# Swapping side chains on a minibinder for an anti-sigma factor antagonist

The target is an anti-sigma factor antagonist from Alphaproteobacteria.

Target sequence: MNHNKRFSMKYAIDSTPEKIYITIEGRLTYTDYNTFNYITNAIGEYDNQQCVIDLAEVDFIDSAGLGMLLLARDKVSKNKGQIIIKSPQGQVNKMLELSKFDTIFLIER

Starting binder: DDDADLRAELERFEAELIRLLRRADDPDIRAIIRVFIDFVRDALRGGPEARFHARRIVRVFMRLIRELLRRRRRAQ

Predicted structure:
Amino acid sequence: MNHNKRFSMKYAIDSTPEKIYITIEGRLTYTDYNTFNYITNAIGEYDNQQCVIDLAEVDFIDSAGLGMLLLARDKVSKNKGQIIIKSPQGQVNKMLELSKFDTIFLIER
Amino acid sequence: DDDADLRAELERFEAELIRLLRRADDPDIRAIIRVFIDFVRDALRGGPEARFHARRIVRVFMRLIRELLRRRRRAQ
């Protein structure tokens, strides 16, 4: 954590057949796309899985980052699961509000 | 070349997003479409790496927007 680049995304995945909990840290921008693909691949393992994407430690998101959240949503939907965006903070929360993502995601603040 | 094909595909998506924005009357859907237009424009102004990553995301954007517009028309 203390030596992480501000521009690099980090993540952790805690998965069971019923639930996948994804913690993201740092930034979520287009430079993180290849790393984010590991997340979407992990989502595809189970049907009817609840997916939580915890954004509490993300300090910046741009339109590409919003697009990556939509990729995850699309994958979860294809598996008939439920997706929850959790704890967006600061600029990330403002971006989700301005983009009206609260109309297409369940966001738990 | 491959990047020229990607650019042409993204330009077509931008044009369709603009057309959909002109037709949308729901302010929430309009805000969502504007985010996608900005994303496509940023990819077109960026380098080949930006365009390489953008194509898959835009296809998801287009699917979502068409679904939202379809649901809105049925609710009316």

All structures and binding outcomes here are computer predictions, not measurements.

## 1. D28N, A31H, F36V, H53I

Q: In the model, do these binder swaps tighten or loosen the complex?

A: They loosen it greatly, so the starting design remains the running best. In helix 2, V36 loses the phenylalanine's contact with target L70, and N28 lets go of target T103. H31 gains a hydrogen bond to the target's L98 backbone, while I53 still meets target Y33. Lost hydrophobic contact is a plausible cause, but no swap is isolated.

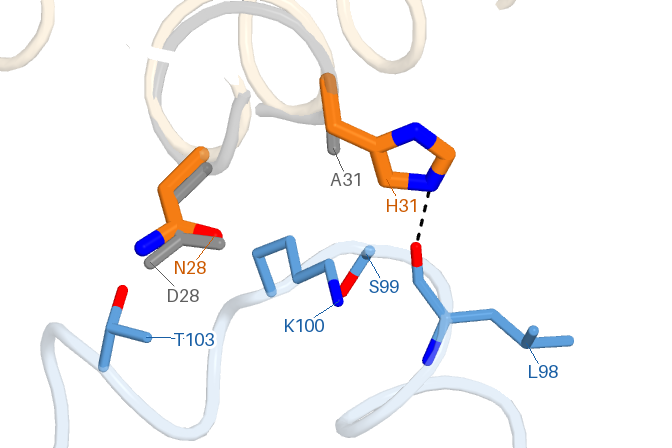
A31H and D28N near target L98, S99, K100 and T103, with old side chains gray, new ones orange and target residues blue. These views use one predicted model apiece and draw its polar contacts as dashes; only those that persist from model to model count as bonds in the text.

## 2. F39V, D42Q, A50V, R56Q

Q: Assume these swaps are introduced. Is binding predicted to drop?

A: Yes, it is predicted to drop. V39 keeps target S63 but loses A64, Q42 only skims the surface, and V50 stays on target Y30. Q56 gives up the arginine's hydrogen bond to target N37 and most of its contact with L71, which may explain part of the cost.

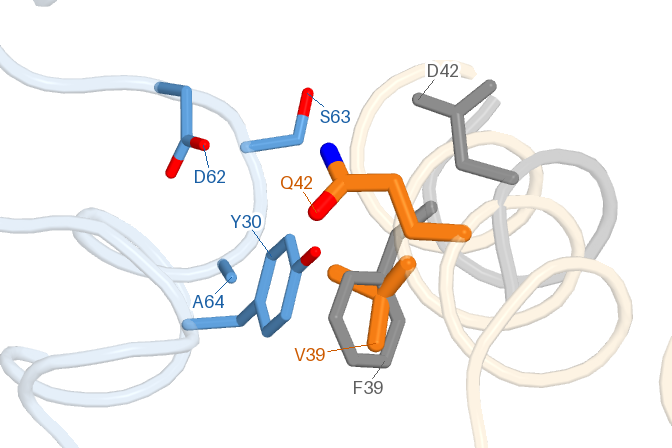
F39V and D42Q with target Y30, D62, S63 and A64.

## 3. A50V

Q: Is A50V alone a predicted stronger binder, weaker binder, or no change?

A: Essentially no change, and it is not kept. In helix 3, valine rests against target Y30 as alanine does, so the extra carbons seem to add little.

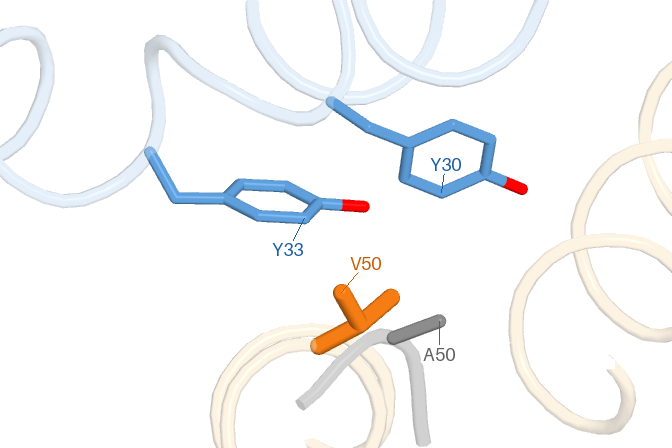
A50V beside target Y30 and Y33.

## 4. F36D

Q: Briefly: F36D and predicted binding?

A: It impairs it severely. F36 lies against target L70, and with aspartate the model cannot settle on a binding position. Burying a charge beside leucine is probably costly.

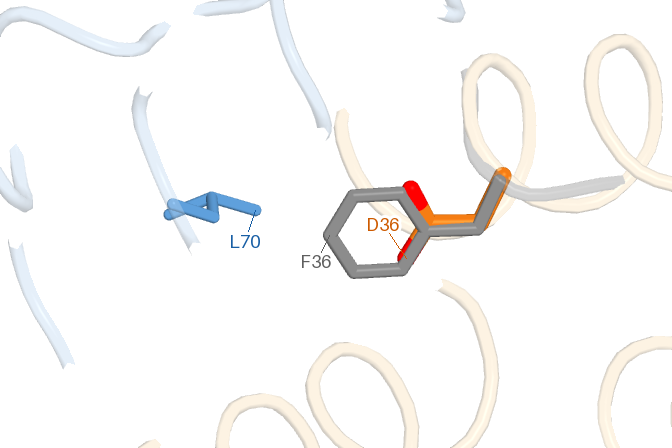
F36D overlaid on the earlier design's pose, beside target L70.

## 5. L68A

Q: Does L68A tighten or loosen the modelled complex?

A: It loosens it sharply. L68, late in helix 3, reaches target I104, and alanine falls short. Binder L64 switches from target L70 to I104, apparently without making up for the missing bulk.

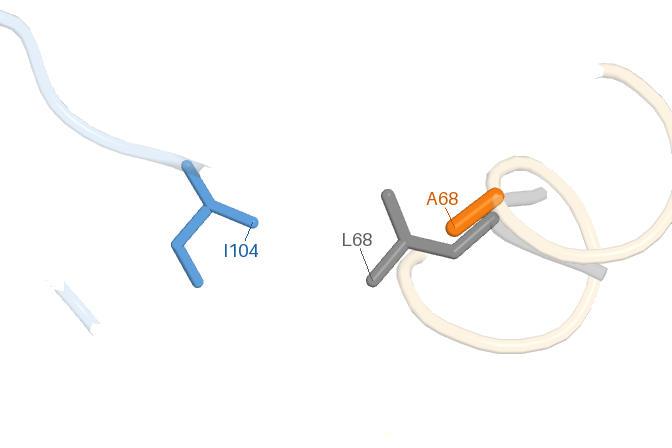
L68A next to target I104.

## 6. R63H

Q: Suppose the binder carries R63H. Is binding predicted to drop?

A: Yes, the prediction falls. R63 forms a salt bridge with target D74, despite the like charge of target K78 nearby. Histidine, shorter and mostly neutral, only grazes D74, suggesting that the bridge outweighs the repulsion.

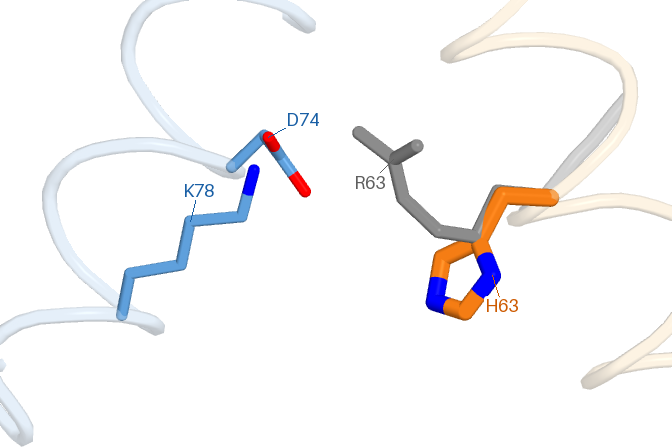
R63H with target D74 and K78.

## 7. A50D

Q: Which predicted bin fits A50D: stronger, weaker, or no change?

A: No real change, so A50 stays. Aspartate makes only faint contact with target Y30. Since valine is also tolerated, this looks like a forgiving edge position.

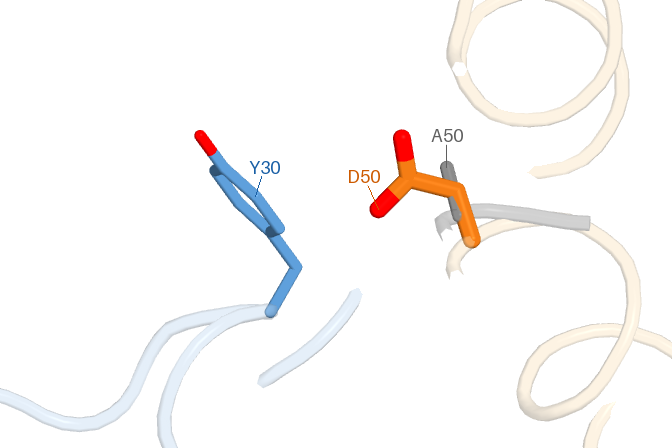
A50D beside target Y30.

## 8. A31V, F39W, D42L, R63G

Q: In short, what do these swaps do to predicted binding?

A: They impair it badly, leaving no reliable placement for the binder. A31 had touched target K100, F39 had covered S63 and A64, and D42 had skimmed S63. Glycine removes the salt bridge to target D74 and may weaken helix 3, but the blame cannot be divided.

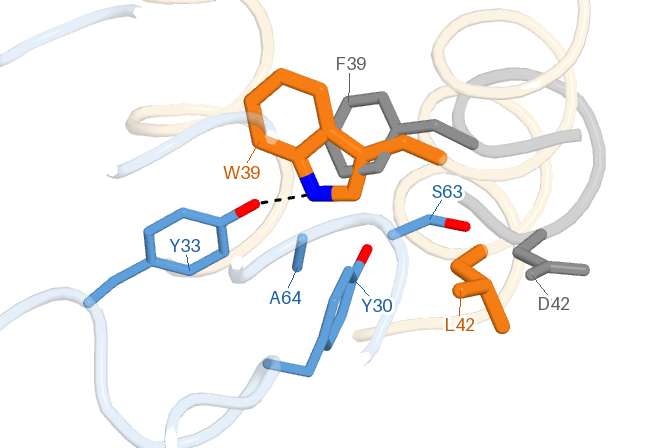
F39W and D42L with target Y30, Y33, S63 and A64.

## 9. D42I, A50P, I57E, L64F

Q: Does this mutant tighten or loosen the computed complex?

A: It loosens it greatly, and no trustworthy arrangement emerges. I57E is one suspect, putting a charge where isoleucine meets target Y33, G67 and L71. The mutant also enlarges the residue facing target L70 and places proline in helix 3, so other causes are possible.

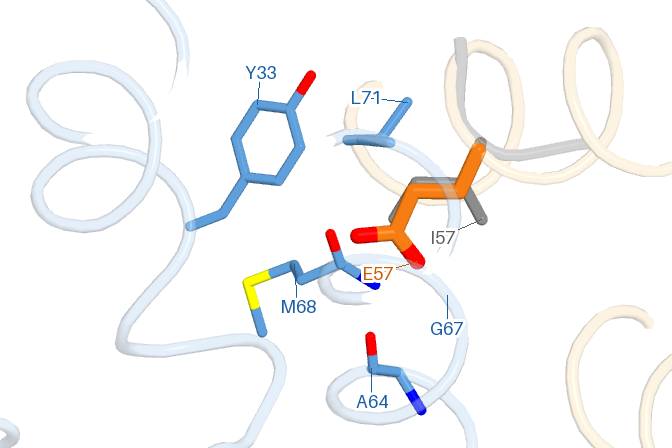
I57E overlaid on the earlier design's pose, among target Y33, A64, G67, M68 and L71.

## 10. V35A

Q: Assume V35A is introduced. Is binding predicted to drop?

A: Yes, steeply. V35 in helix 2 sits against target S99, and with alanine the model cannot dock the binder with confidence. Valine's branches probably fill space that a lone methyl leaves empty.

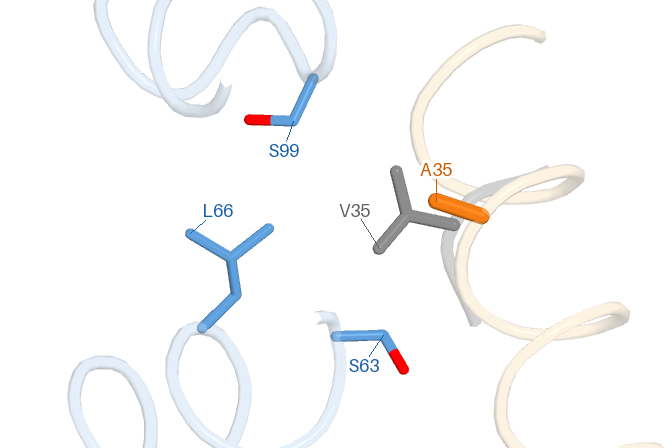
V35A overlaid on the earlier design's pose, near target S63, L66 and S99.

## 11. D42R

Q: Sort D42R by prediction: stronger binder, weaker binder, or no change?

A: Stronger binder, and it becomes the running best. D42 only brushes target S63, while arginine also brushes target D62. Replacing a negative charge with a positive one near that aspartate plausibly helps, though direct contact is light. Elsewhere, binder I32 gains target F101, and binder V35 gains target S63.

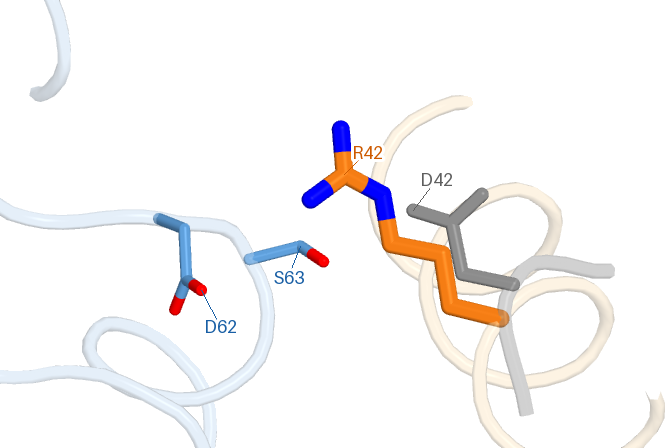
D42R near target D62 and S63.

## 12. F39V

Q: Briefly: F39V and predicted binding, with R42 in place?

A: It improves it, giving a new running best. Valine keeps target S63 and gives up A64, while binder F36 gains target G67 and binder D38 gains target S63. Some contacts with target F101 go, but the smaller side chain may let helix 2 settle more comfortably. This swap was also in mutant 2, a reminder that a group's outcome need not apply to each member.

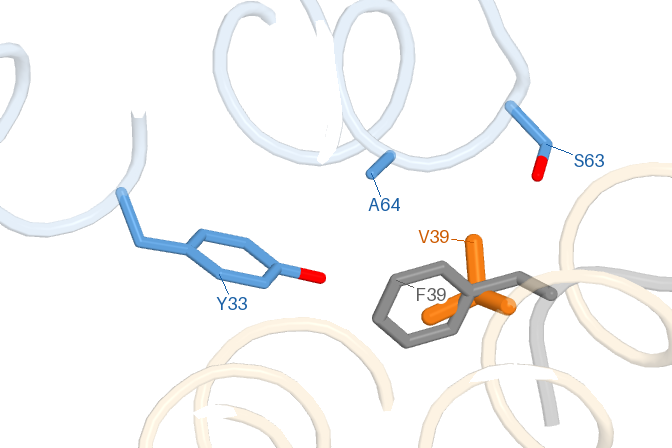
F39V with target Y33, S63 and A64.

## 13. H53F

Q: In the model, does H53F tighten or loosen the complex?

A: Neither, so H53 stays. In the running best, this helix 3 histidine touches target Y33 and hydrogen-bonds to N34. Phenylalanine loses that bond but spreads over target Y30, Y33, M68 and L71, apparently an even trade.

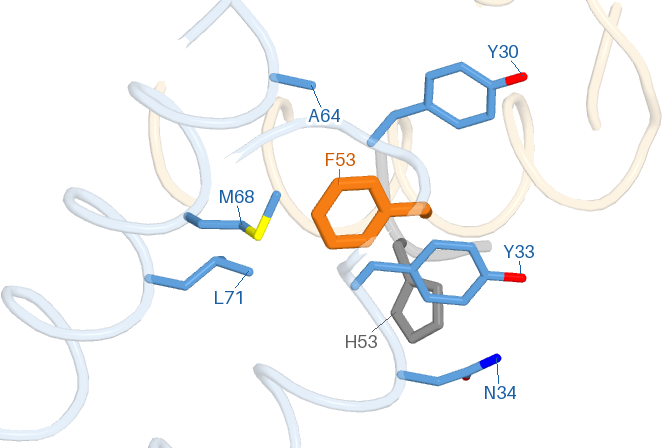
H53F among target Y30, Y33, N34, A64, M68 and L71.

## 14. E14L, I32L, G46L, E49G

Q: Suppose these swaps are made together. Is binding predicted to drop?

A: No, it is predicted to rise, and all are carried into the running best. Position 32 moves from target K100 to the hydrophobic F101 and I104. L46 reaches target Y30, which glycine did not, and binder R42 now meets it too. G49 gives up a hydrogen bond to target N34, while position 14 in helix 1 stays off the interface. Added hydrophobic contact is a likely reason, but no single swap can claim the gain.

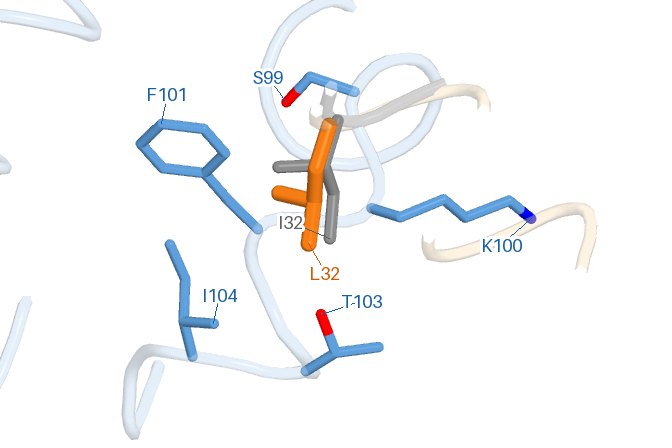
I32L with target S99, K100, F101, T103 and I104.

## 15. H53F

Q: On this background, is H53F predicted to be stronger, weaker, or no change?

A: About the same, and it is not kept. The ring again trades the bond to target N34 for contact with M68 and L71, while binder I57 loses target Y33. Touching more of the target does not guarantee a better prediction.

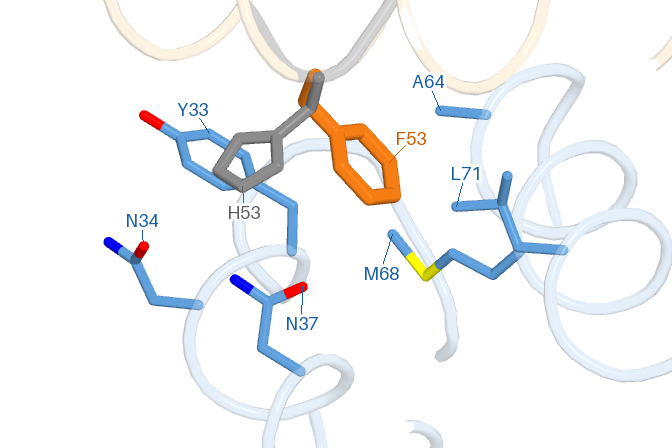
H53F among target Y33, N34, N37, A64, M68 and L71.

## 16. L46Y

Q: L46Y and predicted binding?

A: No appreciable effect, so L46 stays. Both side chains lie against target Y30. Binder R42 loses its contact with that ring and the salt bridge it has by now formed with target D62, so the bridge may be dispensable here.

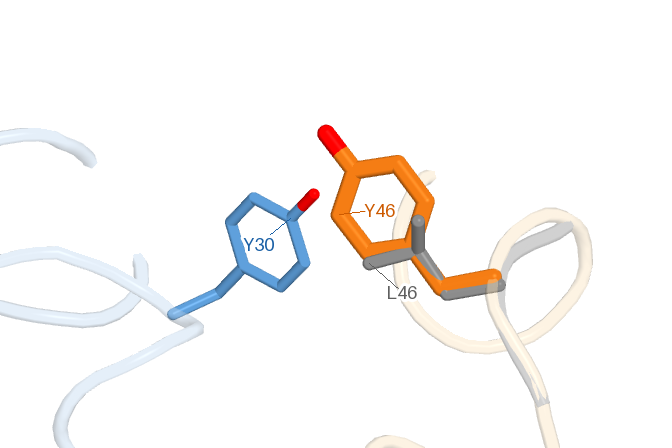
L46Y against target Y30.

## 17. L32W, D38F, A50P, L68H

Q: Do these swaps tighten or loosen the modelled complex?

A: They loosen it greatly. W32 hydrogen-bonds to target T103 and the K100 backbone but leaves F101. F38 loses aspartate's hydrogen bond to target S63, and H68 loses leucine's light touch on target I104. P50 meets target Y30 but may strain its helix. Any of these could contribute.

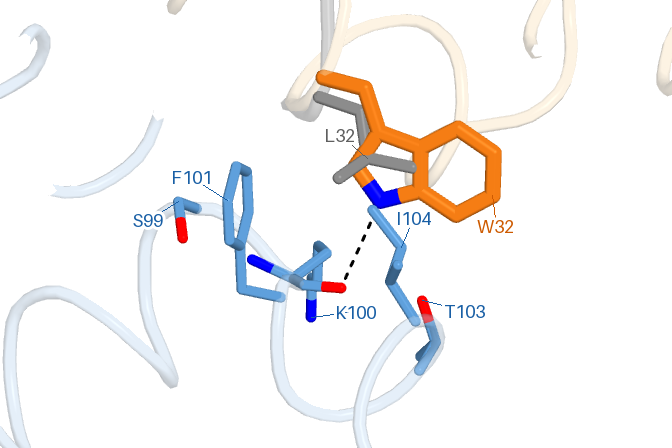
L32W with target S99, K100, F101, T103 and I104.

## 18. L64F

Q: Assume L64F is introduced alone. Is binding predicted to drop?

A: Yes, by a large margin. Leucine and phenylalanine both touch target I104, so the contacts do not explain the fall. The rigid ring may simply fit this spot poorly.

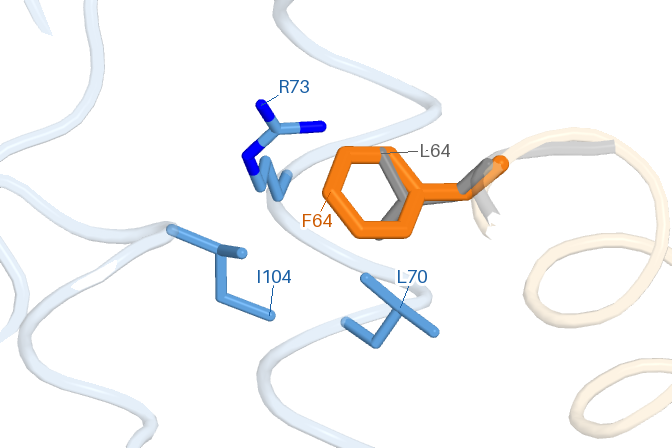
L64F near target L70, R73 and I104.

## 19. A15G, H53F, I57V, I65L

Q: Where does the prediction sort this mutant: stronger, weaker, or no change?

A: Essentially no change, so the running best stands. F53 loses the bond to target N34 and covers Y30, Y33, A64, M68 and L71. V57 keeps target G67 and L71 but leaves Y33, a loss the larger neighbour may offset. Binder positions 15 and 65 make no lasting contact with the target.

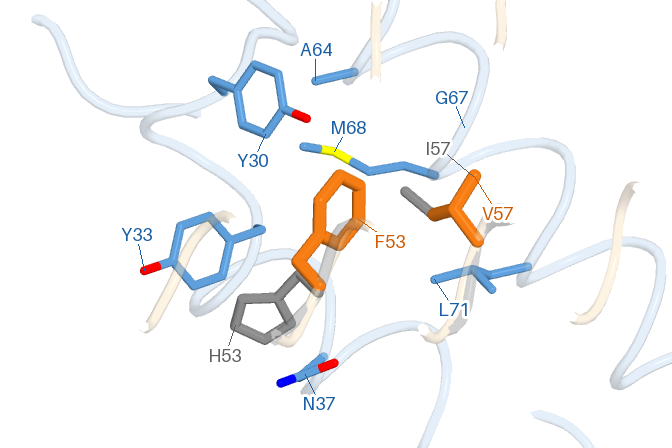
H53F and I57V with target Y30, Y33, N37, A64, G67, M68 and L71.

## What this target wants

The best design overall is mutant 14, carrying D42R, F39V, E14L, I32L, G46L and E49G. It has a confidently modelled interface and is predicted to bind far better than the start.

Final binder: DDDADLRAELERFLAELIRLLRRADDPDIRALIRVFIDVVRRALRLGPGARFHARRIVRVFMRLIRELLRRRRRAQ

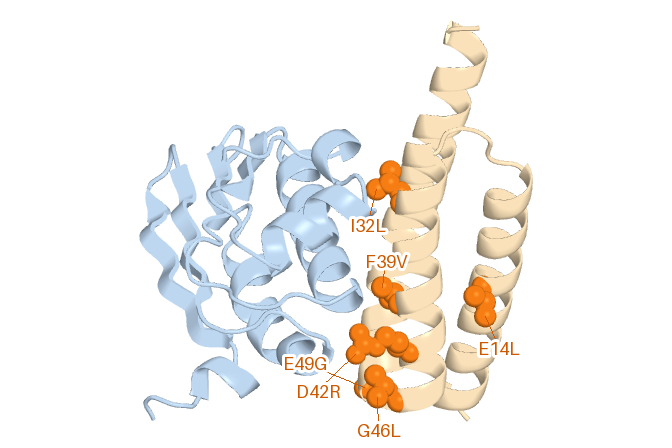
The final complex, with the target pale blue, the binder pale orange and side chains that differ from the start as orange spheres.

The predictions favor a hydrophobic core built from binder helices 2 and 3. F36, I57, V60 and F61 cover target G67, L70 and L71, while V35 fits against target S63, L66 and S99. L32 and L64 meet the target's F101 and I104 patch. Leucine is also favored at binder position 68, though its final contact is faint.

Around that core, the predictions favor arginine at binder positions 42 and 63, facing target D62 and D74, and valine over phenylalanine at 39. Binder D38 and R56 hydrogen-bond to target S63 and N37, though neither was tested alone. There is latitude at binder 46 (leucine or tyrosine), 50 (alanine, valine or aspartate) and 53 (histidine or phenylalanine).

On the binder, the predictions argue against a negative charge at 36 and probably 57, shrinking 35 or 68 to alanine, histidine at 63, and phenylalanine at 64. In this core, fit appears to matter more than sheer size.